The target is tubulin-specific chaperone A from Agaricomycetes.

Target sequence: MSDVASLRKQLKIKTGSAKRLYKEHRLYQKEAEDLKRKLDQHIADNAEEWDIKNTRRMLEESGKMITDSATRLGAVVQEIRDLVVAAEQNPELAEDEELMKARETLEEVSV

Starting minibinder sequence: SEAKRERKKKSLRAQIERLSEKIEELEAQAKKDDDDSDEGDARRREIRLSKSSREVLKDILASV

All structures and binding effects described here are inferred by computation, not measured.

## Candidate 1: D59S

In the parent (the best design so far), binder D59 forms a salt bridge with target R57. Should I expect D59S to boost binding?

Prediction: No, expect a steep decline. The complex cannot be modelled reliably. Short, neutral serine probably gives up an important attraction to R57.

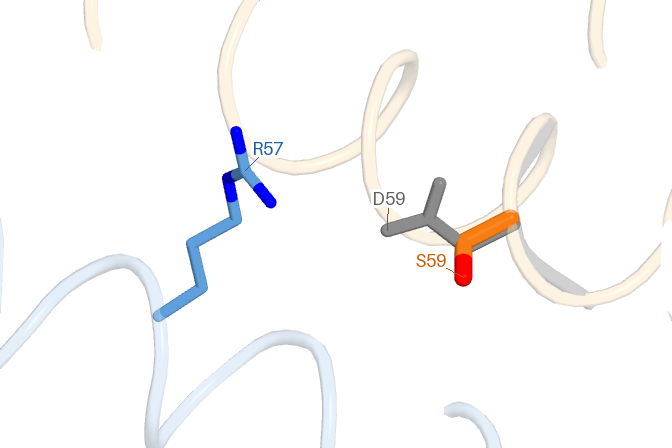
D59S overlaid on the parent's pose near target R57, with the old side chain gray, the new one orange and target residues blue. Here and below, any dashes link polar atoms that lie close in one sampled model; only those that persist from model to model count as bonds in the text.

## Candidate 2: D59E

D59E lengthens the same binder acid, which pairs with target R57. What is the verdict on modelled binding: tighter, looser or the same?

Prediction: Much tighter. E59 bridges to both target K53 and R57, likely because the extra methylene extends its reach. This candidate becomes the parent.

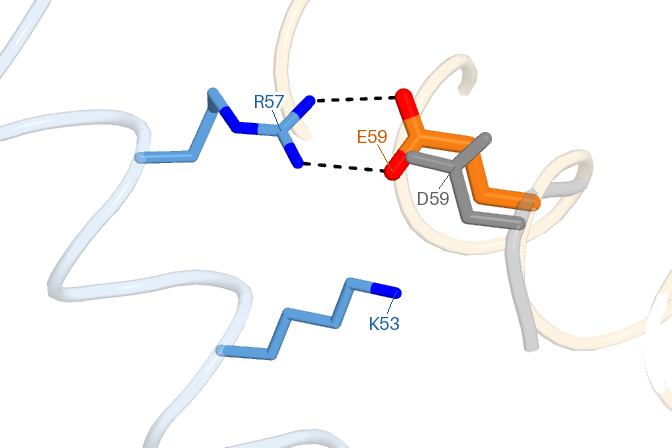
D59E with target K53 and R57.

## Candidate 3: L57F

Binder L57 rests against target W50. Is the L57F variant predicted to be a weaker or stronger partner?

Prediction: Weaker, it appears. F57 still meets W50, but binder S53 and V56 lose contact with it. The bulkier ring may keep the tryptophan from settling against those neighbors.

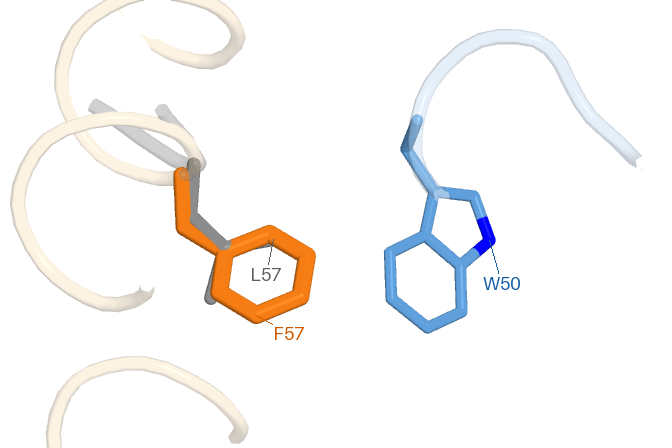
L57F with target W50.

## Candidate 4: D38G

Binder D38 forms a salt bridge with target K23. What does D38G do to the modelled interaction?

Prediction: It loosens the interaction greatly. G38 makes no lasting contact with the target. Losing the charge pair is the likely cause, and flexible glycine may also destabilize the binder's second helix.

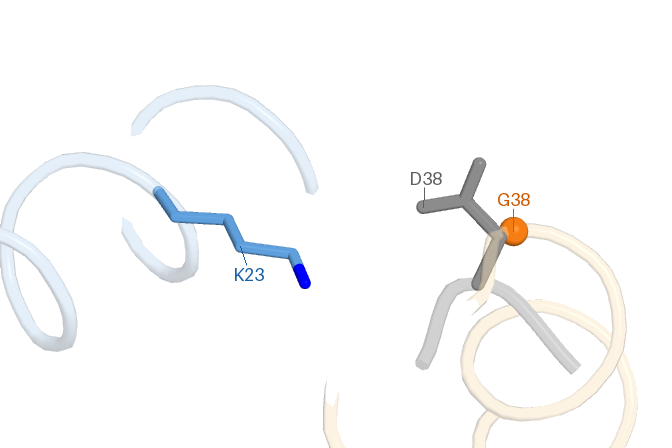
D38G with target K23.

## Candidate 5: R48D

Binder R48 lies against target Y28 and M65 and pairs with E31. Should I expect R48D to boost binding?

Prediction: No, expect a large drop. No dependable bound arrangement emerges. Aspartate would probably repel E31 and be too short to cover the nonpolar surface nearby.

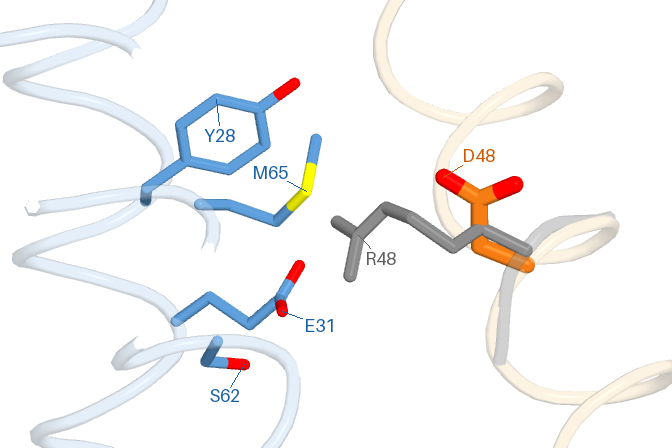
R48D overlaid on the parent's pose, with target Y28, E31, S62 and M65.

## Candidate 6: L49Y

Binder L49 nestles against target E31 and M58. With L49Y, is computed binding tighter, looser or the same?

Prediction: Far looser. The binder's placement becomes uncertain, so its new contacts are unknown. Tyrosine's rigid ring may be too large for the space leucine fills.

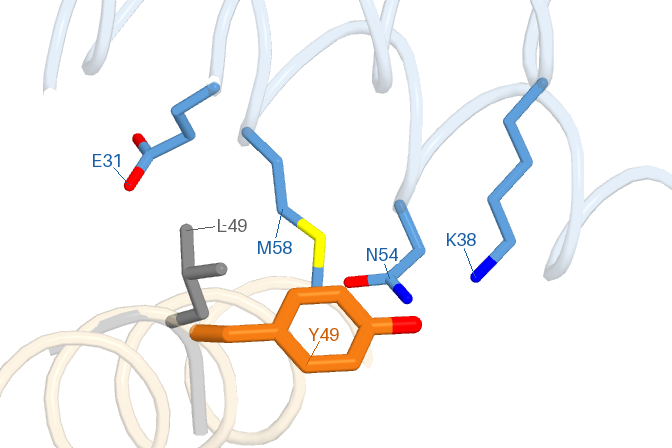
L49Y overlaid on the parent's pose, with target E31, K38, N54 and M58.

## Candidate 7: R45P

Binder R45, within the second helix, leans on target E31. Should R45P make a weaker or stronger partner in the model?

Prediction: Much weaker, it appears. There is no trustworthy structure of the complex. Proline lacks the backbone hydrogen bond donor a helix relies on, so it likely distorts the main binding helix.

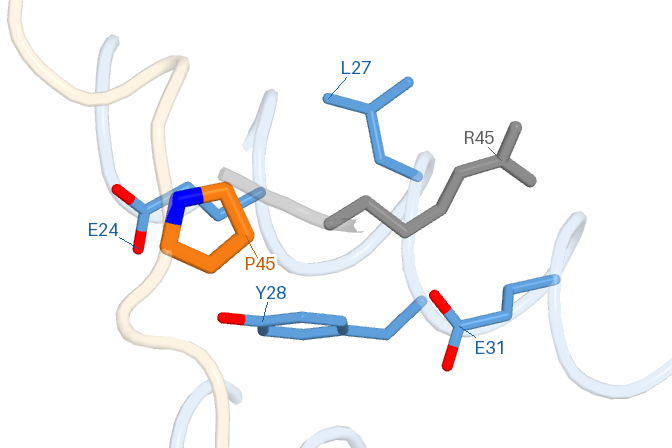
R45P overlaid on the parent's pose, with target E24, L27, Y28 and E31.

## Candidate 8: V56K

Binder V56 sits among target W50, K53, N54 and R57. What is V56K expected to do to the interaction?

Prediction: It loosens the interaction severely. The binder finds no well-defined position. A long, positive side chain probably fits poorly here and repels target K53 and R57.

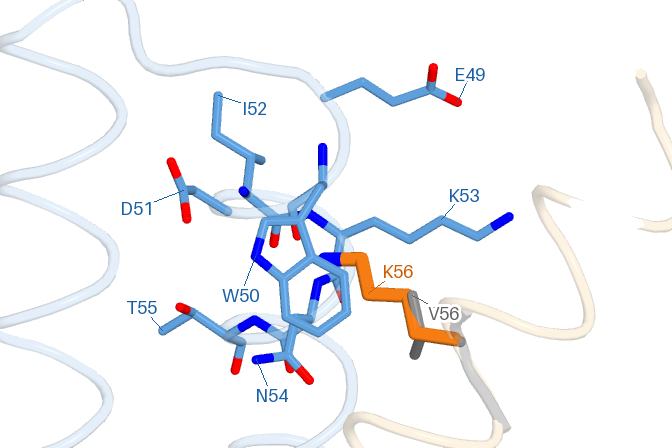
V56K overlaid on the parent's pose, with target residues including W50, K53 and N54.

## Candidate 9: D41Y

Binder D41 makes a salt bridge with target K23 and touches L27. Should I expect D41Y to boost binding?

Prediction: Yes, a boost is likely. Y41 gives up the salt bridge but spreads across target K23, E24 and L27. The ring probably buries more surface, and removing an acid near E24 may help too. The mutation joins D59E in the parent.

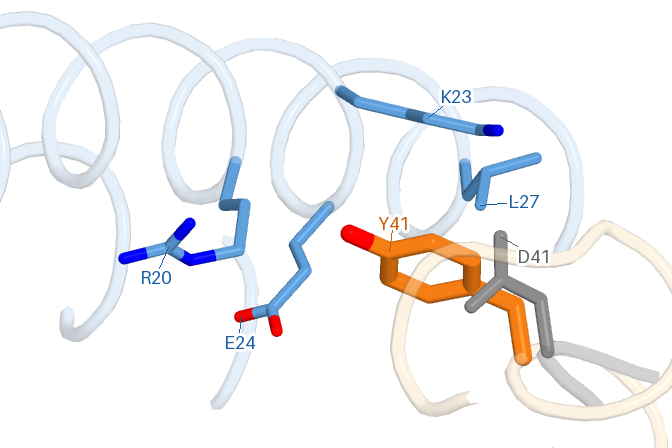
D41Y with target R20, K23, E24 and L27.

## Candidate 10: R48K

R48K keeps the charge of binder R48, which pairs with target E31 and contacts Y28 and M65. Is predicted binding tighter, looser or the same?

Prediction: Looser. K48 only grazes target E61. Binder R45 takes over contacts with Y28 and E31, but binder V56 and E59 lose their hold on target K53. Charge alone seems insufficient without arginine's reach and flat guanidinium group.

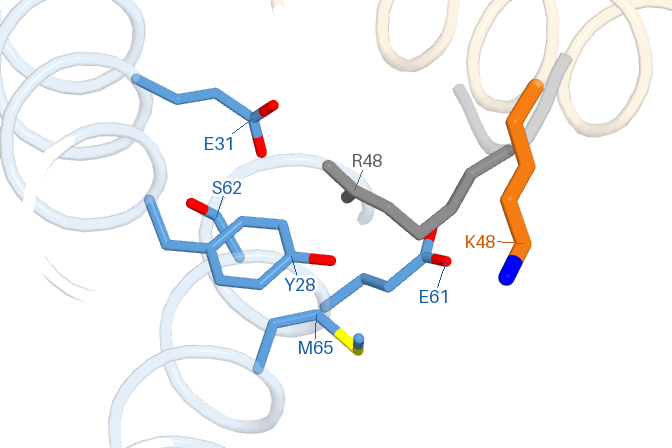
R48K with target Y28, E31, E61, S62 and M65.

## Candidate 11: L49H

Binder L49 contacts target E31 and M58. Is the L49H variant modelled as a weaker or stronger partner?

Prediction: Far weaker, it appears. H49 keeps both contacts, hydrogen bonds to E31 and reaches target L35, so the local contacts do not explain the drop. The cost may lie in burying a polar ring, or elsewhere: binder Y41 leaves target K23 and E24, and binder R48 leaves target Y28.

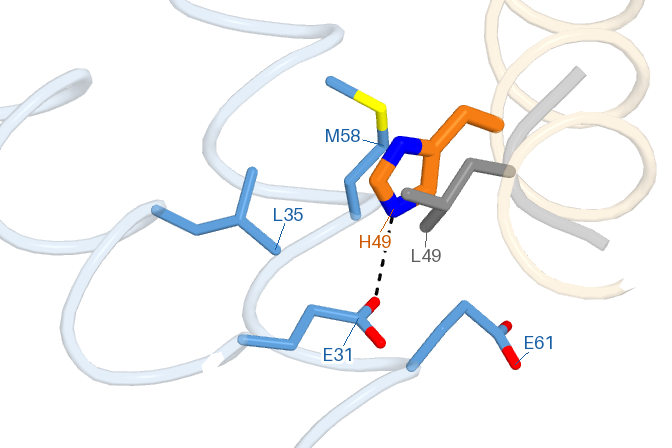
L49H with target E31, L35, M58 and E61.

## Candidate 12: R48H

Binder R48 spans target Y28, E31 and M65. What does R48H do to the computed interaction?

Prediction: It loosens the interaction sharply. H48 merely brushes target E61, and the binder shifts, with its V56 parting from target K53 and N54. Shorter and mostly neutral, histidine probably cannot replace arginine's salt bridge to E31 or its packing.

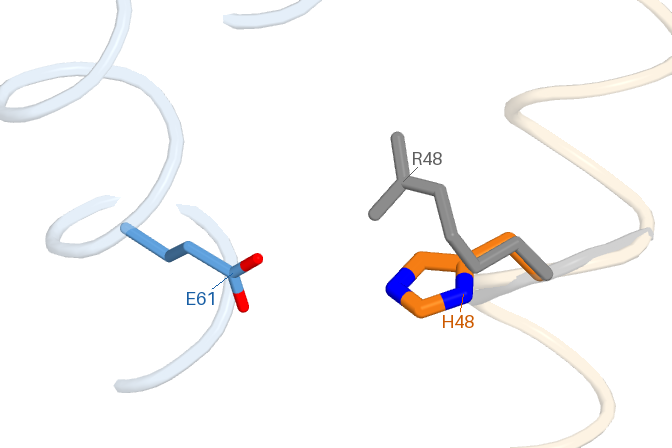
R48H near target E61, with the parent overlaid on the candidate's pose.

## Candidate 13: S52V

Binder S52 makes only glancing contact with target N54, R57, M58 and E61. Should I expect S52V to boost binding?

Prediction: Yes, a gain is likely. V52 fits against target R57, M58 and E61. Its methyl groups probably fill a gap bordered by methionine and the hydrocarbon stems of the charged residues. The parent now carries this mutation too.

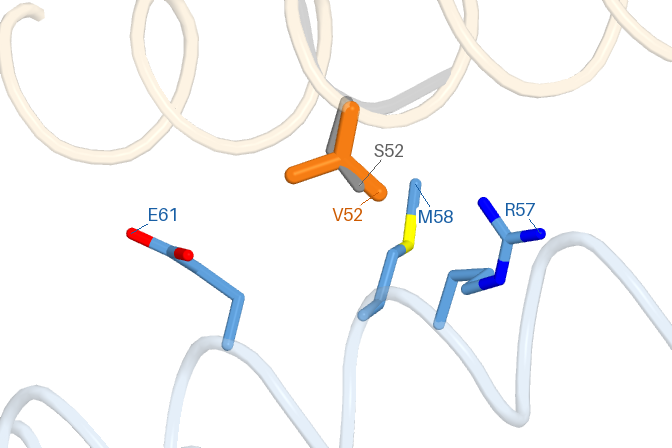
S52V with target R57, M58 and E61.

## Candidate 14: L49V

L49V shortens the binder side chain that meets target E31 and M58. What is the verdict on modelled binding: tighter, looser or the same?

Prediction: Much looser. V49 retains M58 but no longer reaches E31. Together with the tyrosine and histidine results, this suggests that the site needs leucine's particular shape as well as its nonpolar character.

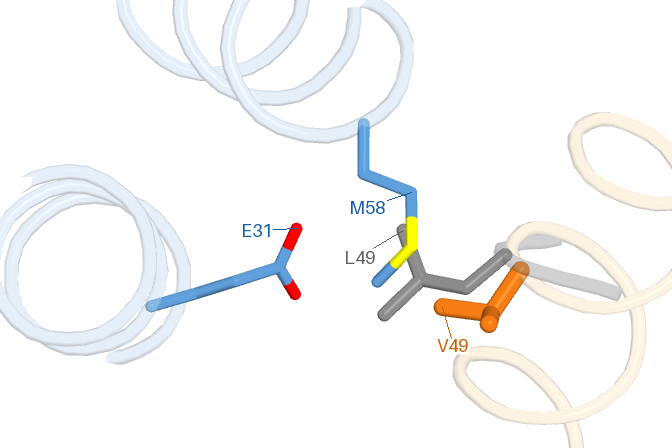
L49V with target E31 and M58.

## Candidate 15: V56E

Binder V56 is cradled by target W50, K53, N54 and R57. Is the V56E variant expected to be a weaker or stronger partner?

Prediction: Much weaker, it appears. Modelling yields no convincing complex, despite the positive charges nearby. Since lysine also fares badly, the site likely calls for compact nonpolar packing and penalizes burying either charge.

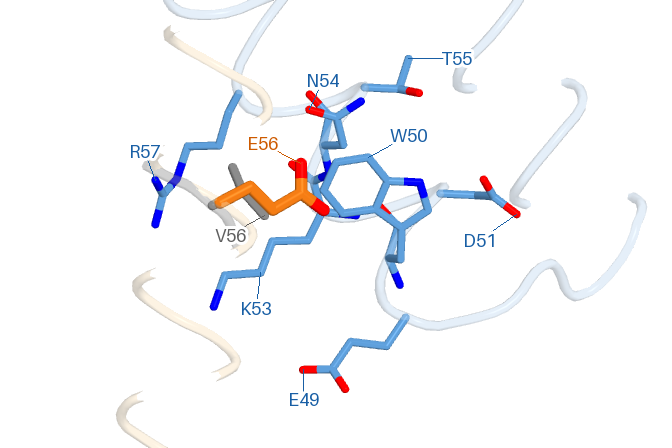
V56E overlaid on the parent's pose, with target residues including W50, K53, N54 and R57.

## Candidate 16: R45K

Binder R45 rests on target E31. What does R45K do to the predicted interaction?

Prediction: Nothing notable; the interaction holds. K45 keeps the E31 contact, although binder I60 slips off target W50. Unlike proline, lysine is long, positive and comfortable in a helix, which seems sufficient here. The parent retains R45.

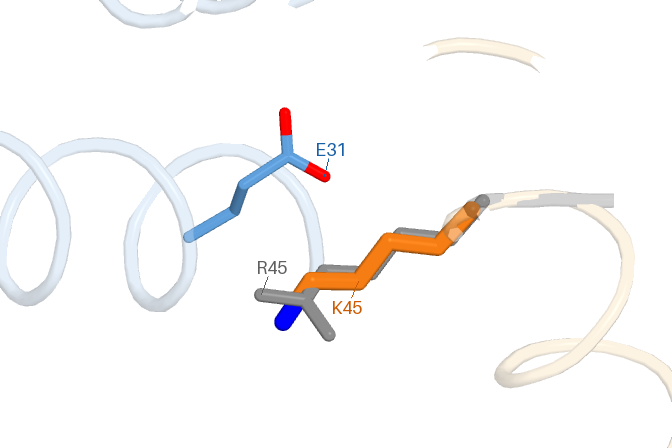
R45K with target E31.

## Candidate 17: I60E

Binder I60 touches target W50. Should I expect I60E to boost binding?

Prediction: No, expect essentially no change. E60 has no persistent partner on the target, and binder V56 loses contact with target N54. Near the binder's end, the acid can probably face solvent at little cost. The parent keeps I60.

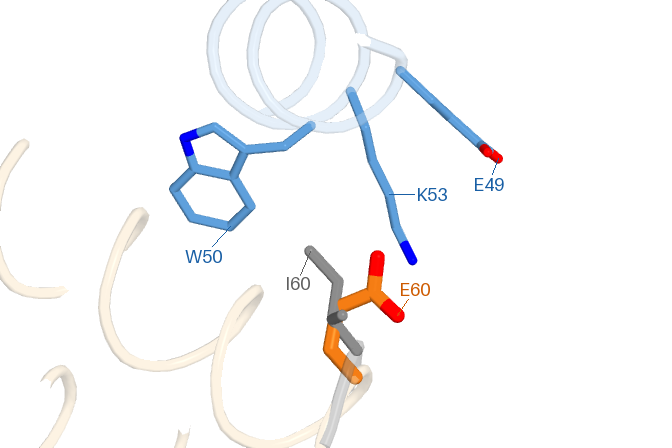
I60E with target E49, W50 and K53.

## Candidate 18: L57A

Binder L57 lies beside target W50. With L57A, is computed binding tighter, looser or the same?

Prediction: About the same. A57 still touches W50, binder Q15 now joins it there, and binder I60 gains contact with target K53. These adjustments may offset the smaller side chain. The mutation is not carried forward.

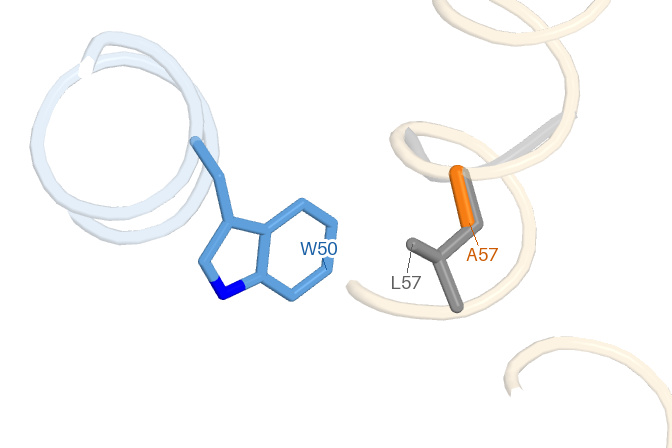
L57A with target W50.

## What the predictions favor

The best design overall is D41Y/S52V/D59E, from candidate 13. Its predicted binding ranks far above the starting design's, and its interface is modelled with confidence.

Final sequence: SEAKRERKKKSLRAQIERLSEKIEELEAQAKKDDDDSDEGYARRREIRLSKVSREVLKEILASV

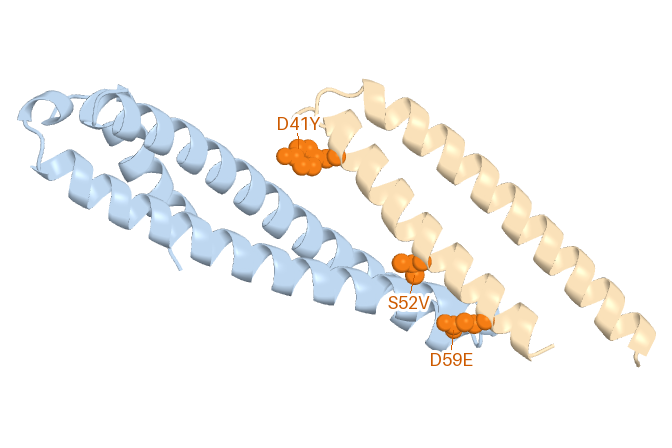
The whole final complex, with the target pale blue, the binder pale orange and the side chains of D41Y/S52V/D59E as orange spheres.

The predictions favor a binding helix with a closely fitted nonpolar center: valine at binder position 52 against target R57, M58 and E61, leucine at 49 against target E31 and M58, and valine at 56 among target W50, K53, N54 and R57. Further along, tyrosine at binder position 41 covers target K23, E24 and L27.

Around this center, they favor complementary charges with the proper reach. Binder R48 pairs with target E31 while lying against Y28 and M65, binder D38 pairs with target K23, and binder E59 spans target K53 and R57. Binder D36 also pairs with target R20, but its contribution is untested.

On the binder, the models tolerate lysine at 45, alanine at 57 and glutamate at 60, each individually and without gain. They argue against removing the acids at 38 and 59, replacing R48 even with lysine, and exchanging L49 for a ring or a shorter side chain. They likewise disfavor either charge at 56, extra bulk at 57 and proline at 45 within the helix.